Student: The target is an HK97-gp10 family putative phage morphogenesis protein from Limosilactobacillus: MRTLAKTIRIEGLDKLQAGLKGRMNLTEVPQIVKKHGAQLSSGTQSRMQAAYTHGYSTGRTRRSVKPIFIDGGMTVSVGPTTDYFPYLEFGTRFMSAMPTLKPAFDVQSQLFINELKRLMQ

The starting design is a 71-residue minibinder: DAEALRRLVEAIIEEARRLPDGEVRAVRVTLRDEDGEPVPVEAQYLRLDDYIFIFVYPDGGPRPRMLALRA

Folding the sequences together gives this model.
């Protein structure tokens, strides 16, 4: 995902003018990415607070969740940084899975797509 | 793996360029890491005018990503 993002540039004024008929403009895209990245991060943390119980969490995984923005805000990656997050998300032989990030991502990606579709109208 | 995911995203970009404006496409593929272990990946994508949007969830690998890029 590296060279295409770096080599893509905003085209001339004619394309910007053509995109103004109720369509998203070039300055709004990073704002929308930022909004949904922050919402995914917050939604994941809320799910972790509700799901992680009974002495297996000190809040360390929850507090490590943050959005990472790259490519000038055109890409966002969200997730915790703790080594034991996969065991919480997927479970083990001795612990039931407690999915948090996956359901938050499913909800947020749909919200993102729905917003894009509205802007296309 | 990072290389395999990059190839998948590049294939999605090429396909998305040909989509009707606003049409959402979804795929689920299984990639292999360097050790041969499966990495299921779910993705959705669409194109709006000159923009491609990709939503990628690698299950048990790199963090999920939401991407916008110009095509």
């Amino acid at each position: 995902m590296r060279t295409l993002a770096k080599t893509i540039r905003i085209e001339g004024l004619d394309k910007l003018q053509a995109g103004l008929k109720g369509r998203m403009n070039l300055t709004e895209v990073p704002q929308i990415v930022k909004k949904h990245g922050a919402q995914l991060s917050s939604g994941t943390q809320s799910r972790m607070q509700a799901a992680y119980t009974h002495g297996y969490s000190t809040g360390r995984t929850r507090r490590s969740v943050k959005p990472i923005f790259i490519d000038g805000g055109m890409t966002v990656s969200v997730g915790p940084t703790t080594d034991y997050f996969p065991y919480l998300e997927f479970g083990t032989r001795f612990m039931s899975a407690m999915p948090t990030l996956k359901p938050a991502f499913d909800v947020q990606s749909q919200l993102f797509i729905n917003e894009l579709k509205r802007l296309m109208q | 793996d990072a290389e395999a995911l990059r190839r998948l995203v590049e294939a999605i970009i090429e396909e998305a360029r040909r989509l009707p404006d606003g049409e959402v496409r979804a795929v689920r593929v299984t990639l292999r890491d360097e050790d041969g272990e499966p990495v299921p990946v779910e993705a959705q994508y669409l194109r709006l005018d000159d923009y491609i949007f990709i939503f990628v969830y690698p299950d048990g690998g790199p963090r999920p990503r939401m991407l916008a890029l110009r095509a």

How does it sit?

Tutor: The structures and binding effects, however plausible, are only predictions. The binder's fourth strand pairs with a target strand, with Pro64, Met66 and Ala68 making backbone hydrogen bonds to target Val78, Val76 and Met74. Binder Leu48, Phe53, Phe55 and Tyr57 cover a largely hydrophobic helical surface that includes target Phe105, Phe112 and Leu116.

Student: Taking that as the working design, does Y51R+A71Q show enhanced predicted affinity?

Tutor: No, greatly diminished, and no reliable pose emerges. Binder Tyr51 lay against target Leu26, Val29 and Met74, a greasy patch that probably suits a charged arginine poorly. Binder Ala71 had no lasting contact.

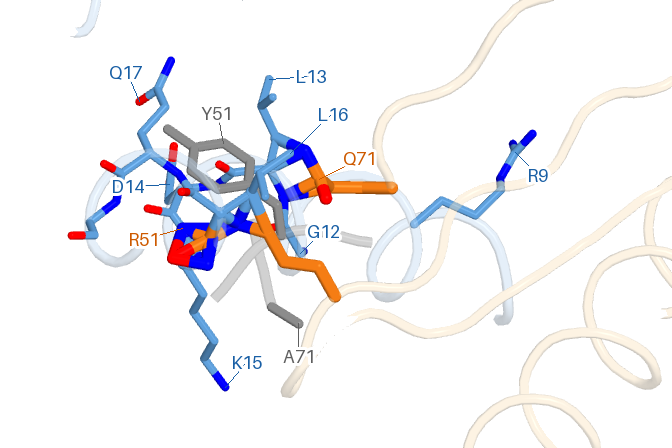
Y51R+A71Q near target residues Arg9 and Gly12 to Ala18, with old side chains gray, new ones orange and the target's blue. In every panel, a dashed line is a polar contact in that particular model; some don't hold up in repeat predictions, and the text doesn't count them.

Student: What does L48R+F55Y+P64R do to the modelled strength of the complex?

Tutor: It weakens it severely, leaving the pose uncertain. All three original side chains touched hydrophobic target residues, including Leu116, Phe112 and Leu101. Two charges and a hydroxyl may be costly to bury there.

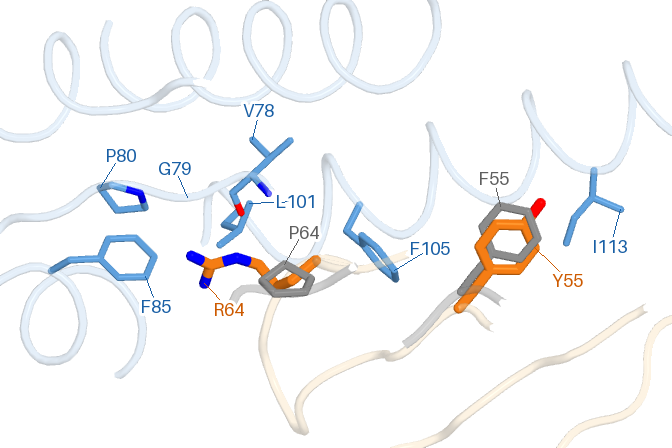
P64R and F55Y overlaid on the earlier pose, with target Val78, Leu101, Phe105 and Ile113.

Student: Is predicted binding diminished in E10K+A68V+R70F?

Tutor: Yes, sharply, with no dependable pose. Binder Ala68 paired with target Met74, Arg70 touched target Leu26, and Glu10 had no steady partner. Those contacts don't explain the loss.

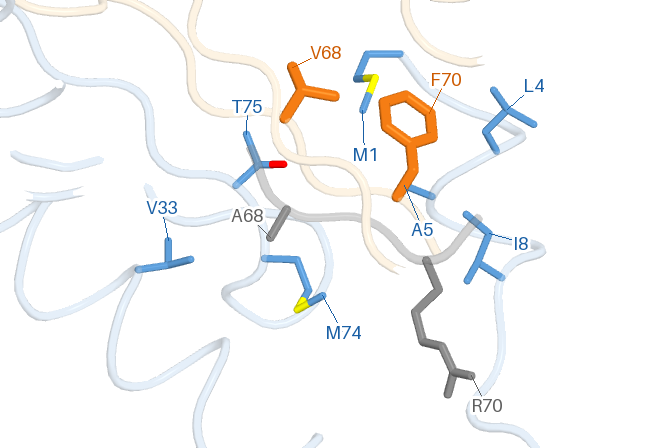
R70F and A68V superimposed on the earlier pose, with target Val33, Met74 and Thr75.

Student: Is Y51V+F55A+R65K expected to bind better?

Tutor: No, far worse. Binder Val51 loses the tyrosine's three partners, and Ala55 reaches target Phe105 and Phe112 but no longer Ser109 or Ile113. Lys65 stays peripheral. Shrinking two rings probably leaves the interface underfilled.

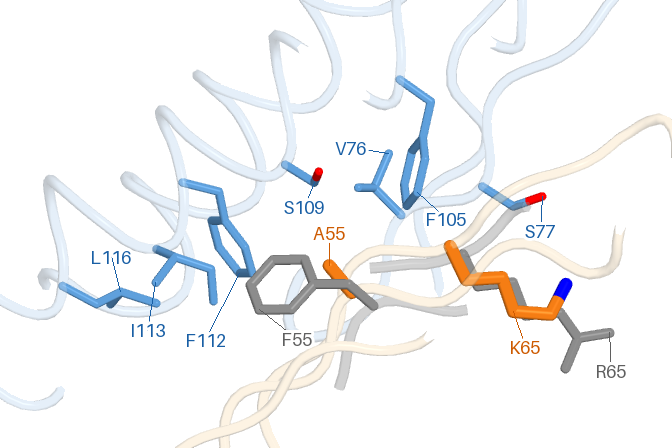
F55A and R65K with target Val76, Ser77, Phe105 and Phe112.

Student: How does D49F+F55W affect the predicted complex?

Tutor: It becomes much weaker, with no convincing pose. Binder Asp49's salt bridge to target Arg23 is no longer possible, and tryptophan may be too bulky where Phe55 met target Phe112 and Ile113.

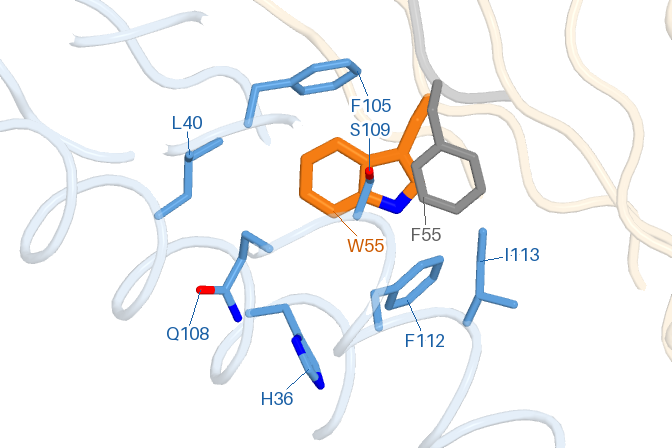
F55W with target Phe105, Ser109, Phe112 and Ile113.

Student: Does computed binding drop with V24S+D49A+R70F?

Tutor: Yes, steeply, and the pose is again unresolved. The mutant gives up the binder valine that touched target Ile113, the aspartate paired with target Arg23 and the arginine against target Leu26. Their effects can't be separated.

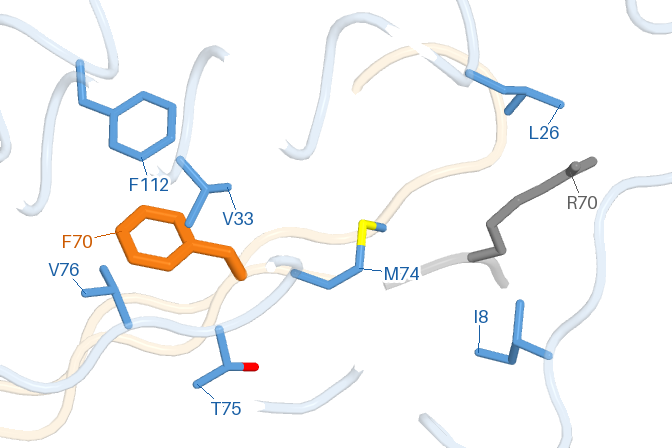
R70F laid onto the earlier pose, with target Leu26, Val33 and Met74.

Student: Does P64V+M66F show enhanced predicted affinity?

Tutor: Yes, enhanced, and it becomes the working design. Binder Val64 loses a hydrogen bond to target Ser77 but keeps the strand pairing and adds target Leu40. Phe66 retains methionine's partners and also reaches target Gln108 and Ser109. Together they seem to fill the space between the target's strand and helices better.

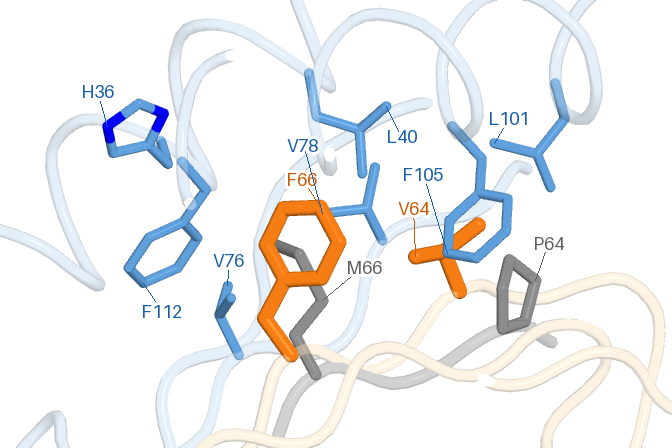
M66F and P64V with target His36, Leu40, Val76 and Phe105.

Student: What does P62W+R63V do to its modelled strength?

Tutor: It weakens it. Binder Trp62 adds target Phe90 to proline's partners, Phe85 and Pro86. But Val63 cannot make arginine's hydrogen bonds to target Ser77 and Gly79, which may outweigh the extra packing.

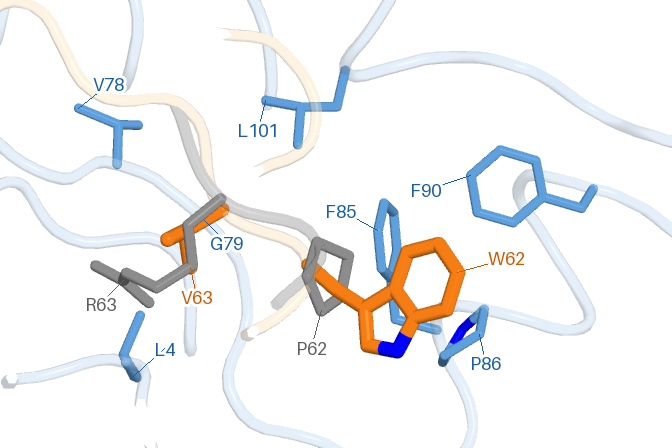
R63V and P62W with target Val78, Gly79, Phe85 and Phe90.

Student: Is predicted binding diminished in R63S+F66M+A68V?

Tutor: Yes, greatly, and the binder shifts. Its Ser63 loses arginine's hydrogen bonds, while Met66 lets go of target Phe105, Gln108 and Ser109. Val68 gains packing against target Val29 and Met74, apparently without compensating.

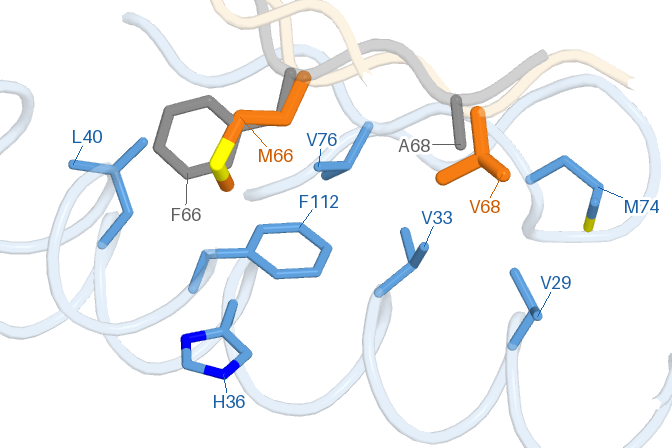
F66M and A68V with target Val29, Leu40, Met74 and Val76.

Student: Is expected affinity higher for L48M+Y51F+F53M?

Tutor: No, much lower, and the pose moves. Binder Met48 gains target Met24, but Phe51 and Met53 both lose it, and Met53 also loses target Val29. All three are hydrophobic, so shape presumably matters too.

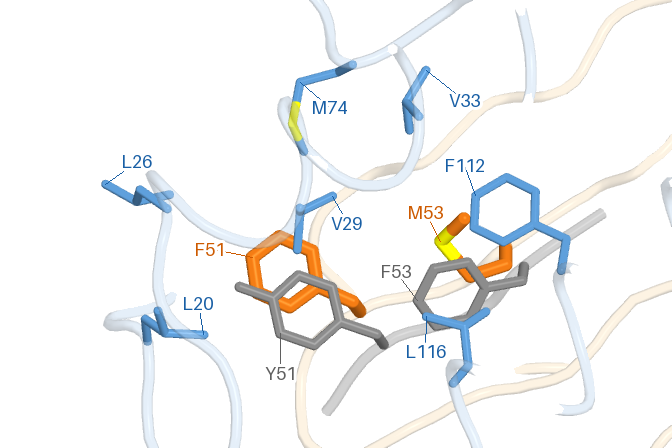
Y51F and F53M with target Leu26, Val29, Phe112 and Leu116.

Student: What does E42D+F55M+F66Y do to the predicted complex?

Tutor: It strengthens it, so all three carry forward. Binder Tyr66 keeps the ring's packing and adds hydrogen bonds to target Ser109, and Met55 preserves phenylalanine's partners. Asp42 loses the salt bridge to target Lys102 but no longer sits close to the like charge of target Asp106. No single substitution can be credited.

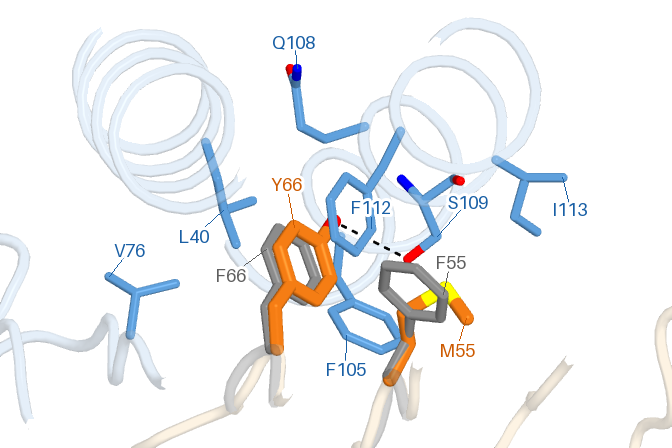
F66Y and F55M with target Phe105, Ser109, Phe112 and Ile113.

Student: Does modelled binding suffer in R65Y+Y66K+R70Y?

Tutor: Yes, heavily, and the binder sits differently. Its Lys66 keeps none of tyrosine's packing or strand pairing, and both new tyrosines only graze the target. A charge probably doesn't suit the largely hydrophobic pocket around binder position 66.

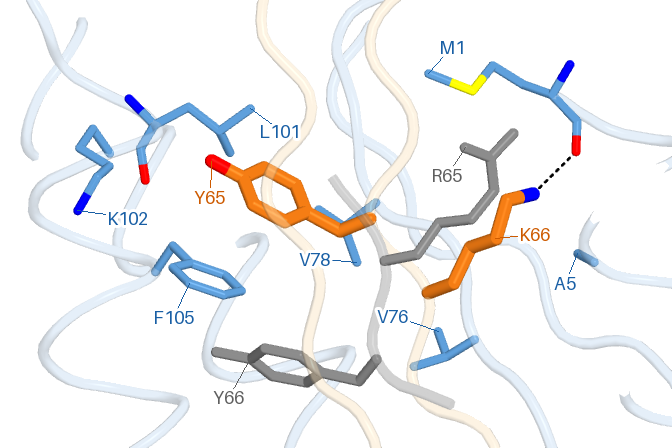
Y66K and R65Y with target Val76, Val78 and Phe105.

Student: Does D21G+D42Y+R65M improve predicted affinity?

Tutor: No, it is comparable, and the working design stays. Binder Tyr42 picks up target Phe105, Met65 touches target Ser77 as arginine did, and position 21 still has no steady contact. These positions appear fairly tolerant.

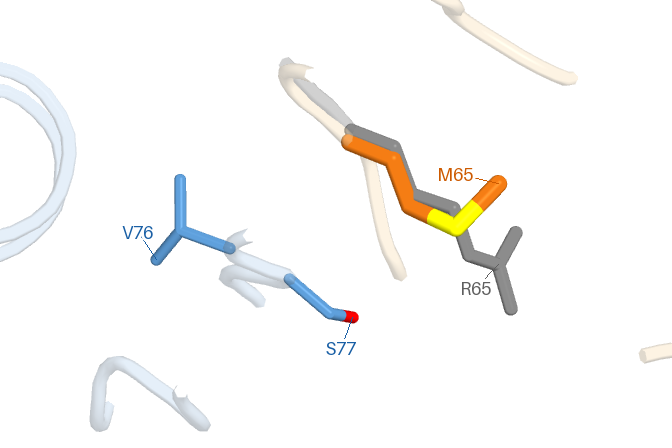
R65M with target Val76 and Ser77.

Student: What does L48S+R63Y+R70S do to the computed strength?

Tutor: It weakens it greatly. Binder Ser48 keeps target Met120 but loses Leu116 and Lys117, and Tyr63 makes none of arginine's hydrogen bonds. Position 70 is marginal before and after, so the first two losses are likelier causes.

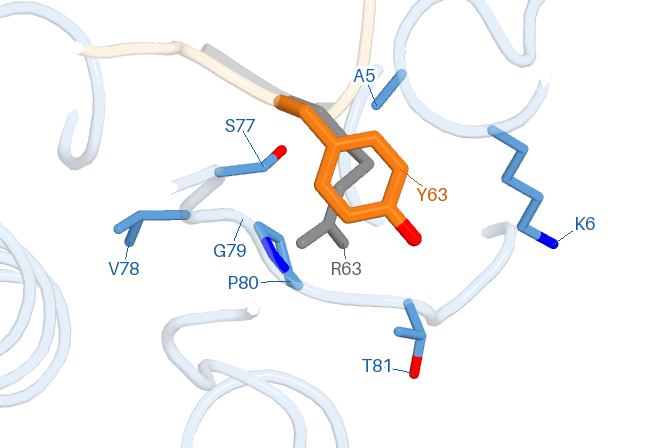
R63Y with target Ser77, Val78 and Gly79.

Student: Is predicted binding diminished in Q44S+F53Y?

Tutor: No, it is about the same, and neither substitution is kept. Binder Gln44 only brushed the target, so serine forfeits little. Tyr53 loses target Val29 but keeps a ring against Leu116, which may suffice.

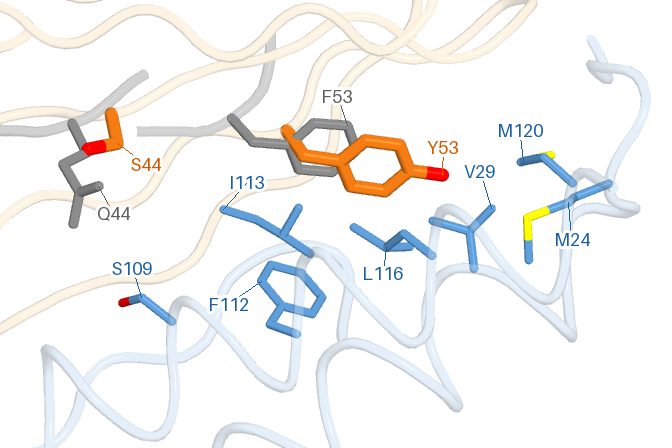
F53Y and Q44S with target Val29, Ile113 and Leu116.

Student: Does Y51W+D59A+Y66F show enhanced modelled affinity?

Tutor: Yes, enhanced, making it the working design. Binder Trp51 trades target Asn25 and Met120 for Leu26 and Met74, keeps Val29 and hydrogen-bonds to the backbone of target Met24, a plausible source of the gain. Phe66 gives up the hydrogen bonds to target Ser109, so they seem dispensable. Position 59 has no steady contact either way.

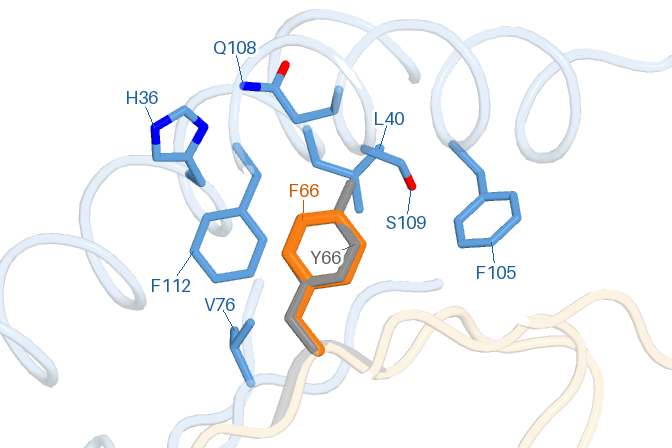
Y66F with target His36, Phe105, Ser109 and Phe112.

Student: What does P62S+R63S+A68V do to the predicted complex?

Tutor: It weakens it. Binder Ser62 loses target Pro86, and Ser63 hydrogen-bonds to target Ser77 but no longer holds Val78 or Gly79. Val68 again adds packing, which seemingly cannot offset the looser loop.

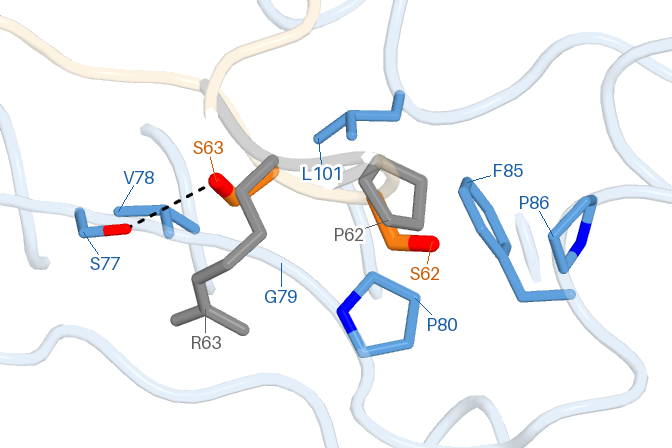
R63S and P62S with target Ser77, Gly79, Phe85 and Pro86.

Student: Is expected binding diminished in D49E+F53L+P62L?

Tutor: Yes, greatly. Binder Glu49 swaps contact with target Met120 for a salt bridge to Lys21, and Leu62 adds target Phe90. Leu53, however, loses target Met24 and Phe112, so the missing ring is a reasonable suspect.

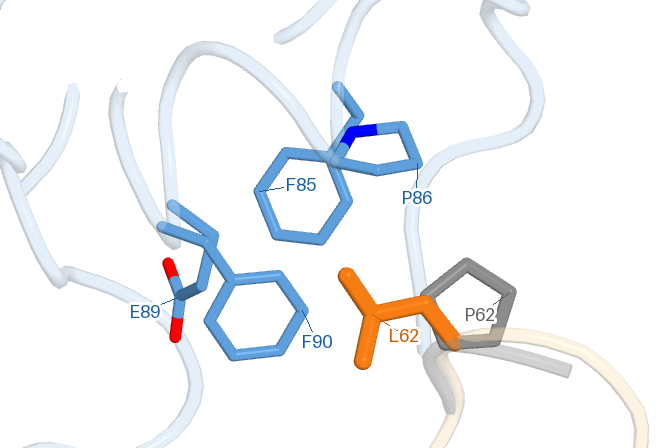
P62L with target Phe85, Pro86, Glu89 and Phe90.

Student: Which design is best overall?

Tutor: The one carrying E42D+Y51W+F55M+D59A+P64V+M66F. It is predicted to bind far better than the start, with a confidently modelled interface: DAEALRRLVEAIIEEARRLPDGEVRAVRVTLRDEDGEPVPVDAQYLRLDDWIFIMVYPAGGPRVRFLALRA

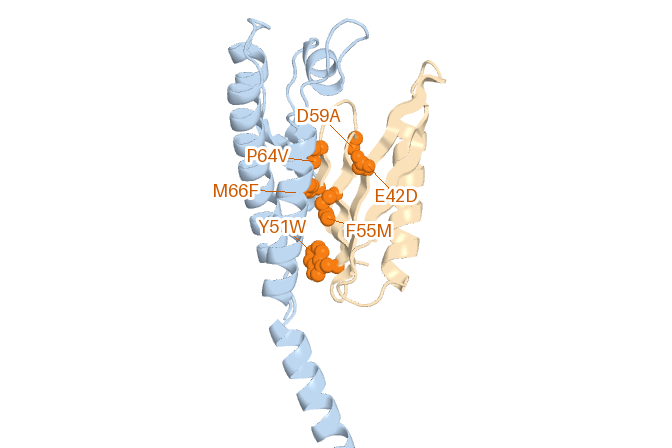
The final complex, with the target pale blue, the binder pale orange and side chains that differ from the start as orange spheres.

Student: So what does this target want from a binder?

Tutor: Substitutions came in groups, so each preference is an inference. The predictions favor a binder strand paired with target Met74, Val76 and Val78, carrying valine at 64, phenylalanine or tyrosine at 66 and a small alanine at 68. Just before it, they favor Pro62 and an Arg63 that hydrogen-bonds to target Ser77 and Gly79.

Against the target's hydrophobic surface, they favor binder Leu48, tryptophan at 51, an aromatic ring at 53 and methionine or phenylalanine at 55. Binder Tyr57, never varied, covers target Leu101 and Phe105, while positions 21, 42, 44 and 65 look more forgiving.

They disfavor positive charges at binder positions 48, 51, 64 and 66, tiny side chains at 48 or 55, tryptophan or tyrosine at 55, and replacing Arg63. Every mutant altering binder Asp49 or Arg70 also fared worse, though the cause is less clear.